Side-chain edits in a minibinder for N-acetylglutamate synthase

Exposed nonpolar side chains, charged groups and backbone polar atoms lie close together at this site, so a binder must cover the first without stranding the others away from water. The target is a GNAT-family N-acetylglutamate synthase from Hyphomicrobiales, or possibly one domain of it.

Target sequence: MPDSIVLRQAAASDRDALVAMQRAAYEPNRTIIGGTPTPLSWDYDAVLDEWEVWLAEDEAGLCGALILEARPDELYIQSVAVAPAAKGRGVGNRLLAYDERRALQTSRDRLTLTANALMTFNIDWYGRKGFVVYEIEMIGQRRRVHMAKALHASALPPP

Starting binder, a helical 66-residue protein: DEDMDEFLIIAAIILRRLSDVDDPEIKALIRELRRALKDGDDEKAYRILQRLIREMRAFMFRRRSS

Folding the sequences together gives this model.
């Protein structure tokens, strides 16, 4: 489905464009969760230095970003963001498919993430993509939902 | 109730992923979860869901050295 969407790794020179896109993508979540979405509090110099950042671009420019933290047995999804103007065009699906390929390329057994429990549409979307819930964590008054997708058949019974 | 909406989404994910699993104990838990949800027995439903989440965690992290 992605038309001319191309993925490339972000460079330091992409910092300002990345920050602007992340703000636009996450600002609507503020109302949903009643607080500052975590990606809006990050130091993006540190993000670009310490995490894998992949940019999705089309003819109109930056349309999404995937921010990944490599861990010993899993590739943790720090952020999957789609620019508001690009919503409904399969950018999120494209980013998640690339995420799965990166995990396999780097010999990780699973993809993992944490979501604010109030982001129910996102949680449902991940569920439809094969992620399962494996932990619900209470942090103060907040619930965080831990999800994982196994990339090897032996970890989960077949659907 | 926001807590119930979140719970129902999570329950749907678990039910979708485990409904085809050929394990009699998991099948029984799934049937009991569905029944508790239908009956509005929220406390029982939460308890069963937590058991299923623990089972899911075991499956997801079962990768062990042989």
């Amino acid at each position: 489905m992605p038309d001319s969407i191309v993925l490339r790794q972000a460079a330091a020179s992409d910092r300002d464009a990345l920050v602007a896109m992340q703000r636009a993508a996450y600002e609507p979540n503020r109302t949903i969760i009643g607080g500052t979405p975590t990606p809006l509090s990050w130091d993006y110099d540190a993000v670009l230095d310490e995490w894998e950042v992949w940019l999705a671009e089309d003819e109109a420019g930056l349309c999404g970003a995937l921010i990944l933290e490599a861990r010993p047995d899993e590739l943790y999804i720090q952020s999957v963001a789609v620019a508001p103007a690009a919503k409904g065009r399969g950018v999120g699906n494209r980013l998640l498919a690339y995420d799965e390929r990166r995990a396999l390329q780097t010999s990780r057994d699973r993809l993992t993430l944490t979501a604010n429990a109030l982001m129910t549409f996102n949680i449902d979307w991940y569920g439809r993509k094969g992620f399962v819930v494996y932990e619900i964590e209470m942090i103060g008054q907040r619930r965080r939902v831990h999800m994982a997708k196994a990339l090897h058949a032996s970890a989960l019974p077949p659907p | 109730d926001e807590d119930m909406d979140e719970f129902l989404i999570i329950a749907a994910i678990i039910l979708r992923r485990l409904s085809d699993v050929d394990d009699p104990e998991i099948k029984a838990l799934i049937r009991e979860l569905r029944r508790a949800l239908k009956d509005g027995d929220d406390e029982k439903a939460y308890r069963i869901l937590q058991r299923l989440i623990r089972e899911m965690r075991a499956f997801m992290f079962r990768r062990r050295s042989s």

Every structure and binding effect described here is computed, not measured. Each mutant is compared with the template, the best design so far, and its edits carry forward only if it replaces that template. All edits are in the binder; residues numbered above 66 always belong to the target.

1. What follows from changing aspartate 3 to glutamate and glutamate 6 to alanine? Result: predicted binding is improved, and this mutant becomes the template. In helix 1, Glu3 keeps the salt bridge to target Arg143, while Ala6 gives up its own but still touches Ala117. One acid may be enough for that arginine.

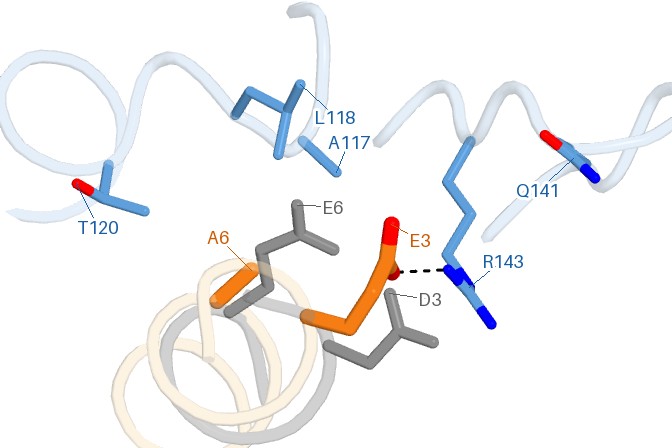
Aspartate 3 to glutamate and glutamate 6 to alanine near Ala117 and Arg143, with old side chains gray, new orange and target residues blue. Dashes in these pictures mark polar contacts in a single prediction; the text follows the consensus of the predictions, so the two can differ.

2. How do alanine 6 to valine and phenylalanine 61 to tryptophan fare? Result: predicted binding is essentially unchanged, so the template stays. Both larger side chains keep their partners, with Val6 also reaching target Thr120 and Trp61 reaching Ala148. Extra contact need not bring a benefit.

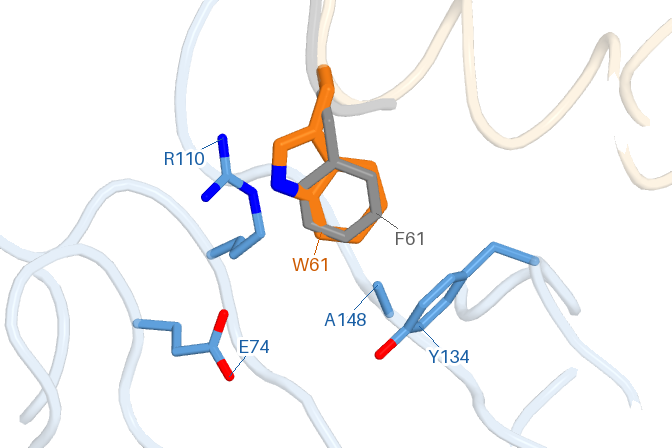
Phenylalanine 61 to tryptophan, with target Arg110, Tyr134 and Ala148.

3. What does arginine 57 to lysine do in helix 3? Result: the modelled interface is about as good, and the edit is not kept. Either cation lies against target Tyr134 and pairs with Glu135.

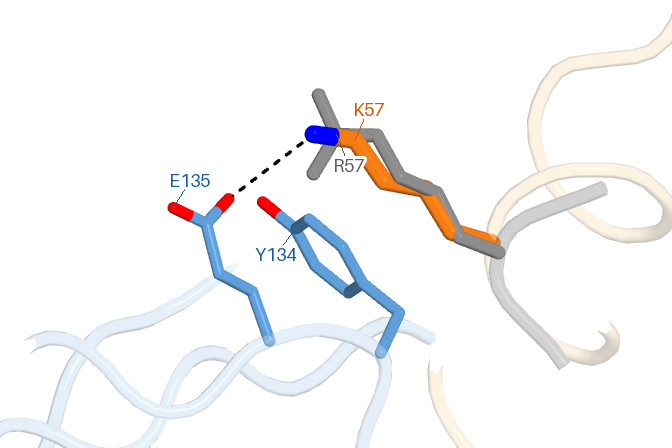
Arginine 57 to lysine, beside target Tyr134 and Glu135.

4. What about isoleucine 14 to leucine with phenylalanine 59 to tyrosine? Result: this is a far poorer predicted binder. Leu14 loses isoleucine's contact with target Val133, while Tyr59 stays on Leu156. Binder Arg16 trades its hydrogen bond to Gly127 for a salt bridge with Asp124. Altered branching or the added hydroxyl could be responsible.

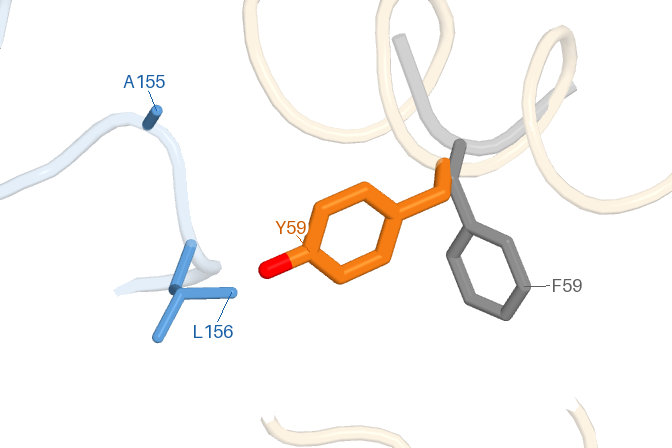
Phenylalanine 59 to tyrosine, near target Ala155 and Leu156.

5. How does the design take isoleucine 13 to tyrosine and arginine 63 to histidine? Result: it is much less likely to bind, by the model. No reliable placement emerges. Ile13 sits against target Ile123 and Gly127, whereas loop residue Arg63 has no lasting partner, so crowding by the ring is the likelier cause.

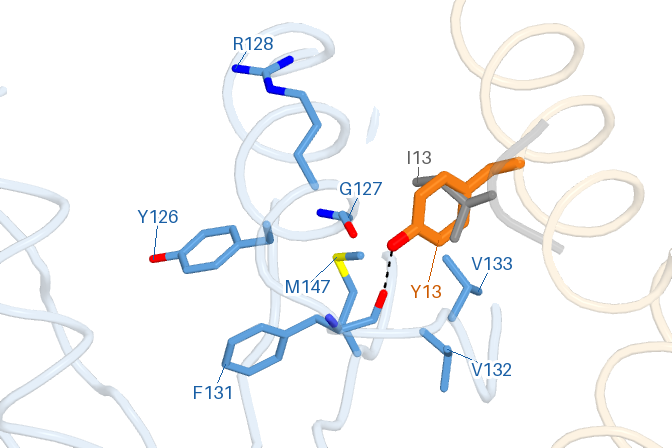
Isoleucine 13 to tyrosine, with target Gly127, Phe131 and Val133.

6. What if glutamate 2 to arginine accompanies arginine 57 to lysine? Result: the modelled interface improves, and both edits enter the template. Glu2 only grazes target Leu118, but the longer Arg2 donates a hydrogen bond to the backbone of target Ile32. Lys57 keeps the same partners and is neutral alone, which points to Arg2.

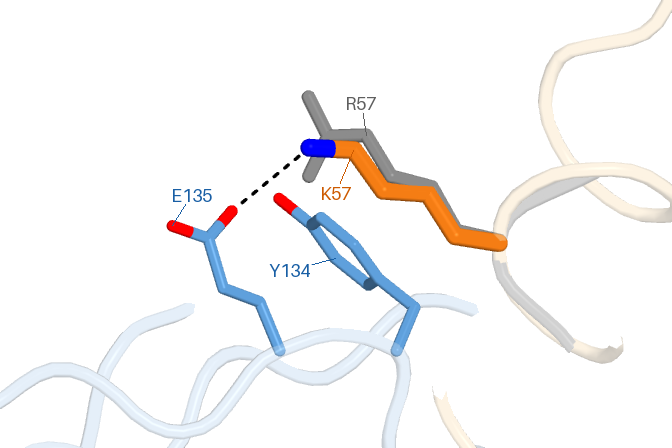
Arginine 57 to lysine, with target Tyr134 and Glu135.

7. What comes of isoleucine 13 to aspartate and phenylalanine 61 to leucine? Result: predicted binding is greatly reduced. The binder's position becomes uncertain. In the template, Ile13 meets target Gly127 and Val132, and Phe61 meets Arg110 and Tyr134. Burying a carboxylate is probably costly, though losing the ring may contribute.

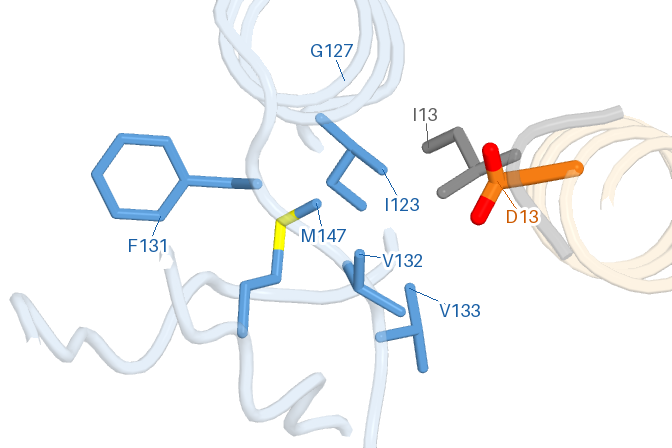
Isoleucine 13 to aspartate, near target Ile123, Gly127 and Val132.

8. What does isoleucine 53 to alanine do? Result: the edit is computed to be favorable and joins the template. Ala53 retains target Tyr134 and Glu135 but releases Val133 and Ile136, which binder Ile13 and Tyr46, respectively, now touch. A smaller side chain may let helix 3 settle more comfortably on the strand.

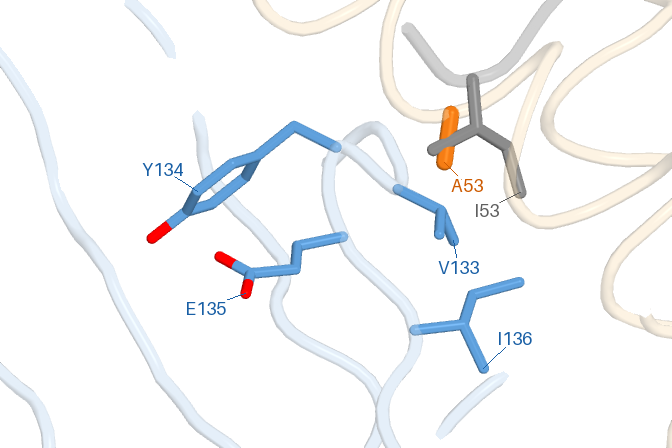
Isoleucine 53 to alanine, along target Val133 through Ile136.

9. What is the effect of arginine 16 to glutamate? Result: the modelled interface deteriorates. Arg16 hydrogen-bonds to the backbone of target Gly127 and leans on Pro159; Glu16 holds neither. The acid is shorter and cannot donate that bond.

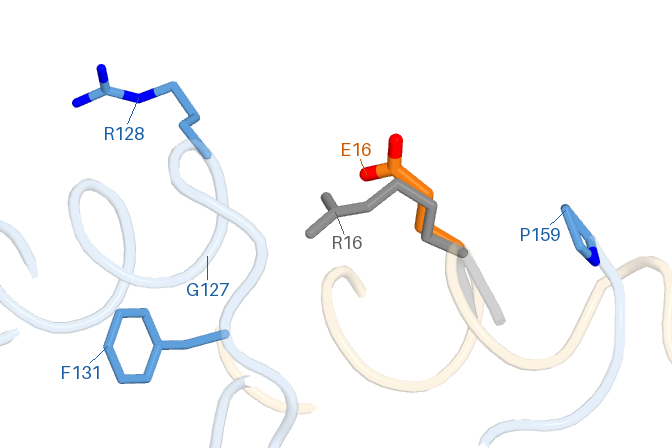
Arginine 16 to glutamate, near target Gly127 and Pro159.

10. And arginine 17 to isoleucine? Result: predicted binding is reduced. Arg17 spans target Val132 and Pro159 and hydrogen-bonds to the backbone of Pro157. Ile17 merely brushes Val132, apparently lacking the reach and polar tip to hold the target's tail.

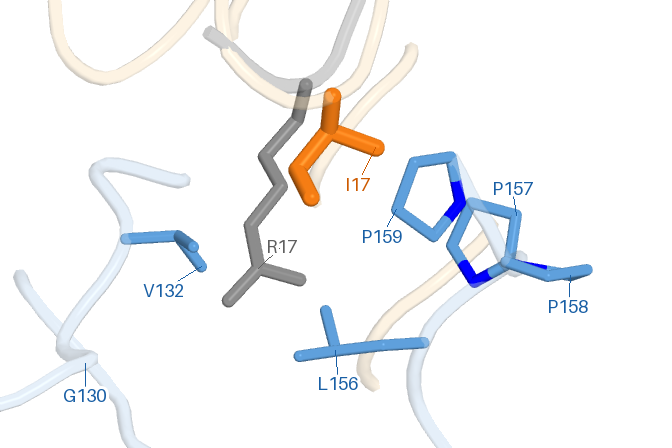
Arginine 17 to isoleucine, with target Val132, Pro157 and Pro159.

11. How do arginine 16 to phenylalanine and glutamine 50 to tyrosine fare? Result: the pair is computed to be strongly unfavorable. Hydrogen bonds to the target backbone at Gly127 and Ile136 vanish, although Tyr50 rests on Ile136, and the binder shifts. Rings seem to be poor substitutes for these flexible polar side chains.

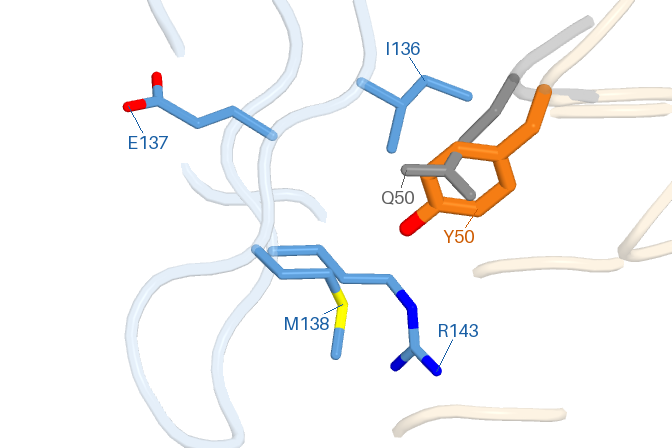
Glutamine 50 to tyrosine, beside target Ile136 and Glu137.

12. What happens with alanine 6 to lysine and leucine 18 to tyrosine? Result: the modelled interface deteriorates sharply. Position 6 moves from target Ala117 to Leu118 and Thr120. Position 18, once just skimming Pro157, engages Val132 and the backbone of Val133. These gains may come at the expense of the wider fit: the binder moves, and its Arg2, Ile9 and Ile10 lose contacts.

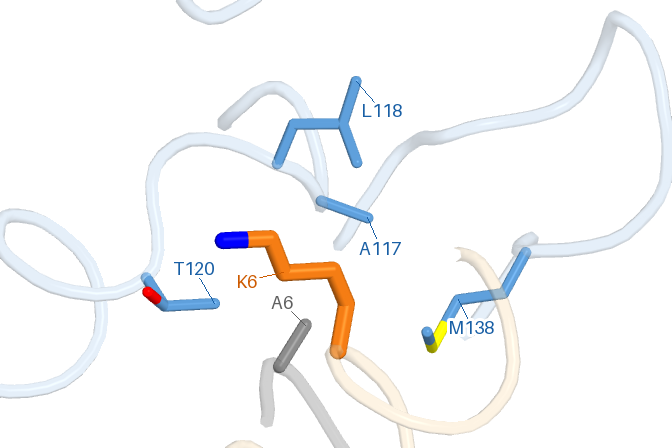
Alanine 6 to lysine, near target Ala117, Leu118 and Thr120.

13. What about phenylalanine 7 to isoleucine with leucine 18 to histidine? Result: the mutant is a poorer predicted binder. Ile7 lacks the ring's contact with target Arg143. His18 finds Val132, but binder Arg17 and Val21 lose contacts with the target's tail. Either loss could matter.

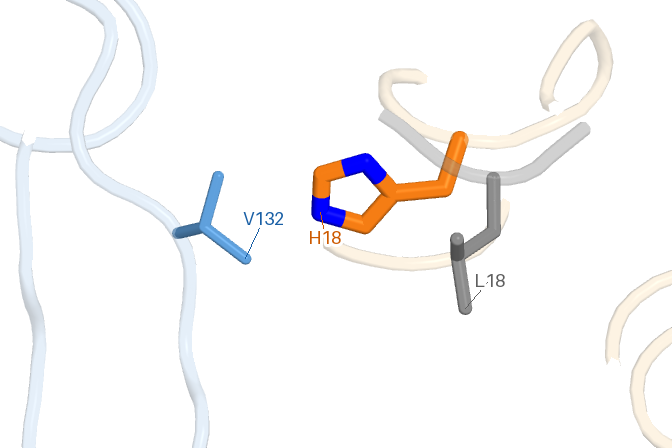
Leucine 18 to histidine near target Val132, with the old binder laid onto the new pose.

14. What do arginine 16 to tryptophan and arginine 64 to glutamine bring? Result: by the model, this mutant is less likely to bind. Trp16 keeps neither target Gly127 nor Pro159, and binder Arg17 loses its bond to Pro157. Gln64 gives up only a faint touch on Asp109, making position 16 the stronger suspect.

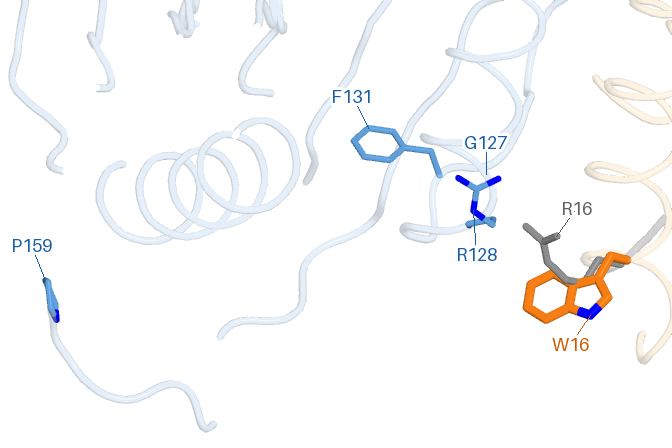
Arginine 16 to tryptophan, with target Gly127 and Pro159.

15. How does the design respond to arginine 17 to leucine and arginine 54 to serine? Result: predicted binding is greatly reduced. Leu17 retains target Val132 but drops Pro157 and Pro159, and binder Ile13 leaves Val132 and Val133. Position 54 hardly reaches Tyr134 either way, so the loss of Arg17 probably matters more.

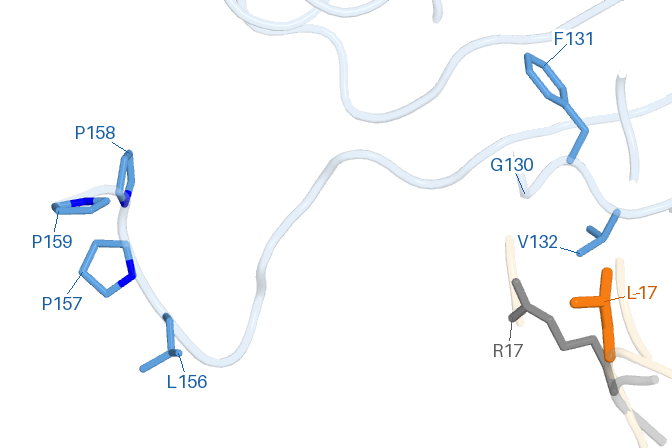
Arginine 17 to leucine, near target Val132, Pro157 and Pro159.

16. What comes of arginine 16 to lysine and arginine 64 to methionine? Result: this is a better predicted binder and becomes the template. Lys16 gives up the bond to target Gly127 but keeps Pro159. Met64 has no stable partner, and binder Leu49 gains Ile136. A flexible cation seems to suit position 16, but the contacts do not clearly explain the gain.

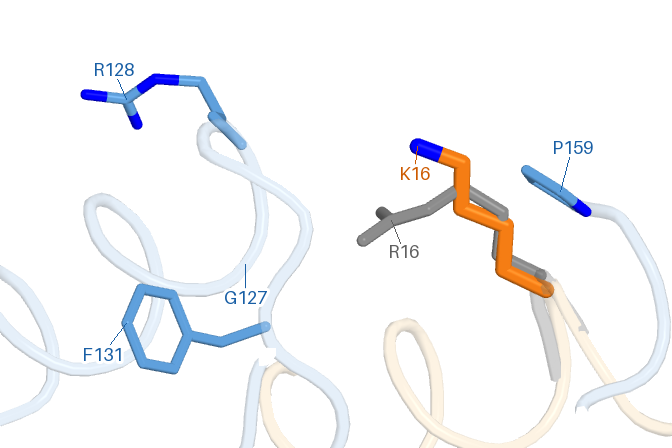
Arginine 16 to lysine, with target Gly127 and Pro159.

17. What does isoleucine 14 to valine do? Result: the edit is computed to be unfavorable. Val14 still touches target Val133, yet binder Lys16 and Arg17 leave Pro159, and Arg2 leaves Leu118. Removing one carbon may alter how helix 1 sits.

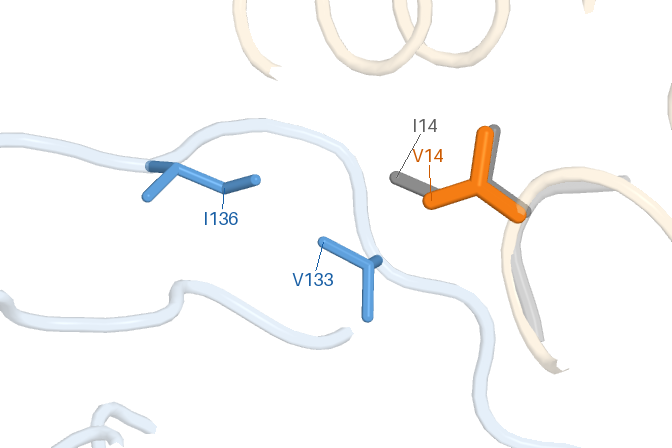
Isoleucine 14 to valine, beside target Val133 and Ile136.

18. How do isoleucine 10 to leucine and aspartate 20 to arginine fare? Result: predicted binding is about the same, and the template stands. Leu10 keeps target Val145 and exchanges Val133 and Ile136 for Ile123, plausibly an even nonpolar trade. Loop position 20 has no regular partner with either charge.

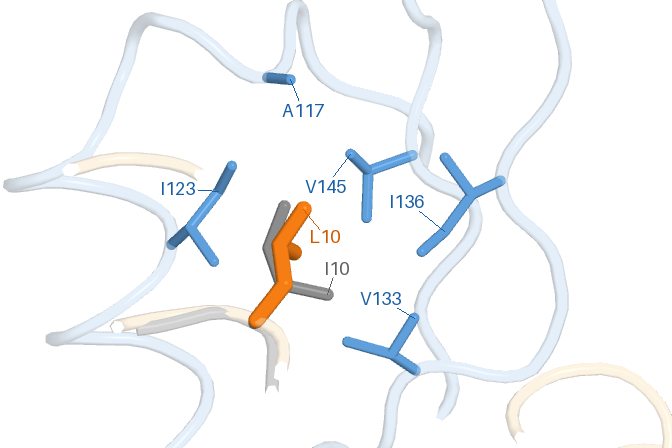
Isoleucine 10 to leucine, among target Ile123, Val133, Ile136 and Val145.

19. What follows from arginine 17 to histidine and phenylalanine 59 to leucine? Result: the mutant is a far poorer predicted binder. His17 keeps only target Val132, and Leu59 loses the ring's contacts with Ala155, Leu156 and Pro157. Both edits release the target's tail, and their shares cannot be separated.

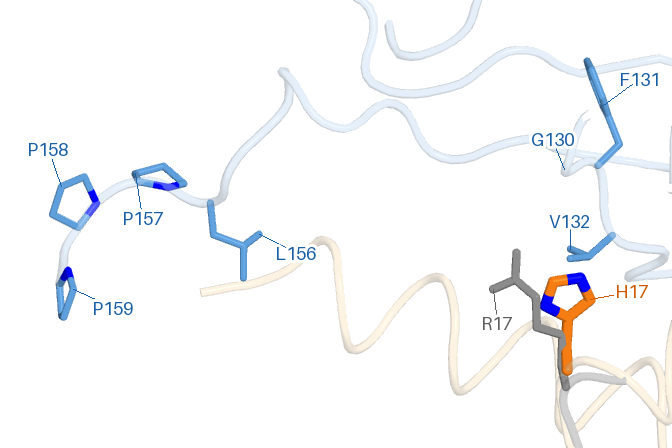
Arginine 17 to histidine, with target Val132, Pro157 and Pro159.

The best design is mutant 16, a far better predicted binder than the start. It carries Arg2, Glu3, Ala6, Lys16, Ala53, Lys57 and Met64.

Final sequence: DREMDAFLIIAAIILKRLSDVDDPEIKALIRELRRALKDGDDEKAYRILQRLAREMKAFMFRRMSS

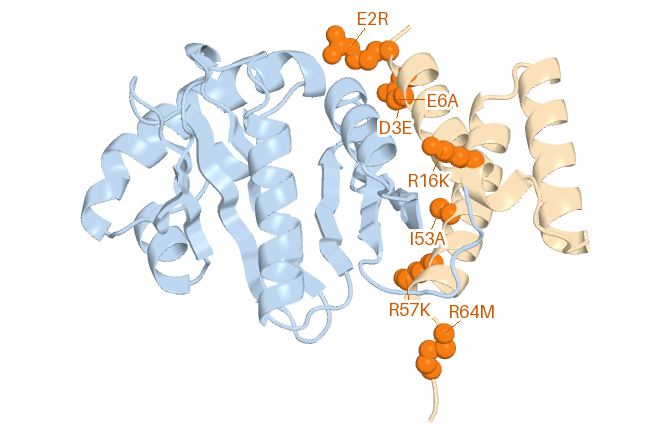
The final complex, with the target pale blue, the binder pale orange and side chains that differ from the start as orange spheres.

The predictions favor an aliphatic core on binder helix 1, where Ile10, Ile13 and Ile14 cover the surface around target Ile123 and Val133. Position 10 appears to accept leucine, while 13 and 14 are best left as isoleucine. On helix 3, they favor a small Ala53, either lysine or arginine at 57 opposite Glu135, Phe59 against the target's tail and an aromatic ring at 61 by Tyr134.

Around this core, the model prefers long polar side chains: Arg2, Arg17 and Gln50 for hydrogen bonds to the target backbone, Glu3 for Arg143, and lysine or arginine at 16 beside Pro159. It disfavors acids or rings at 13 and 16, shorter residues at 17, and bulky additions that displace the binder, though several of these cautions rest on paired edits.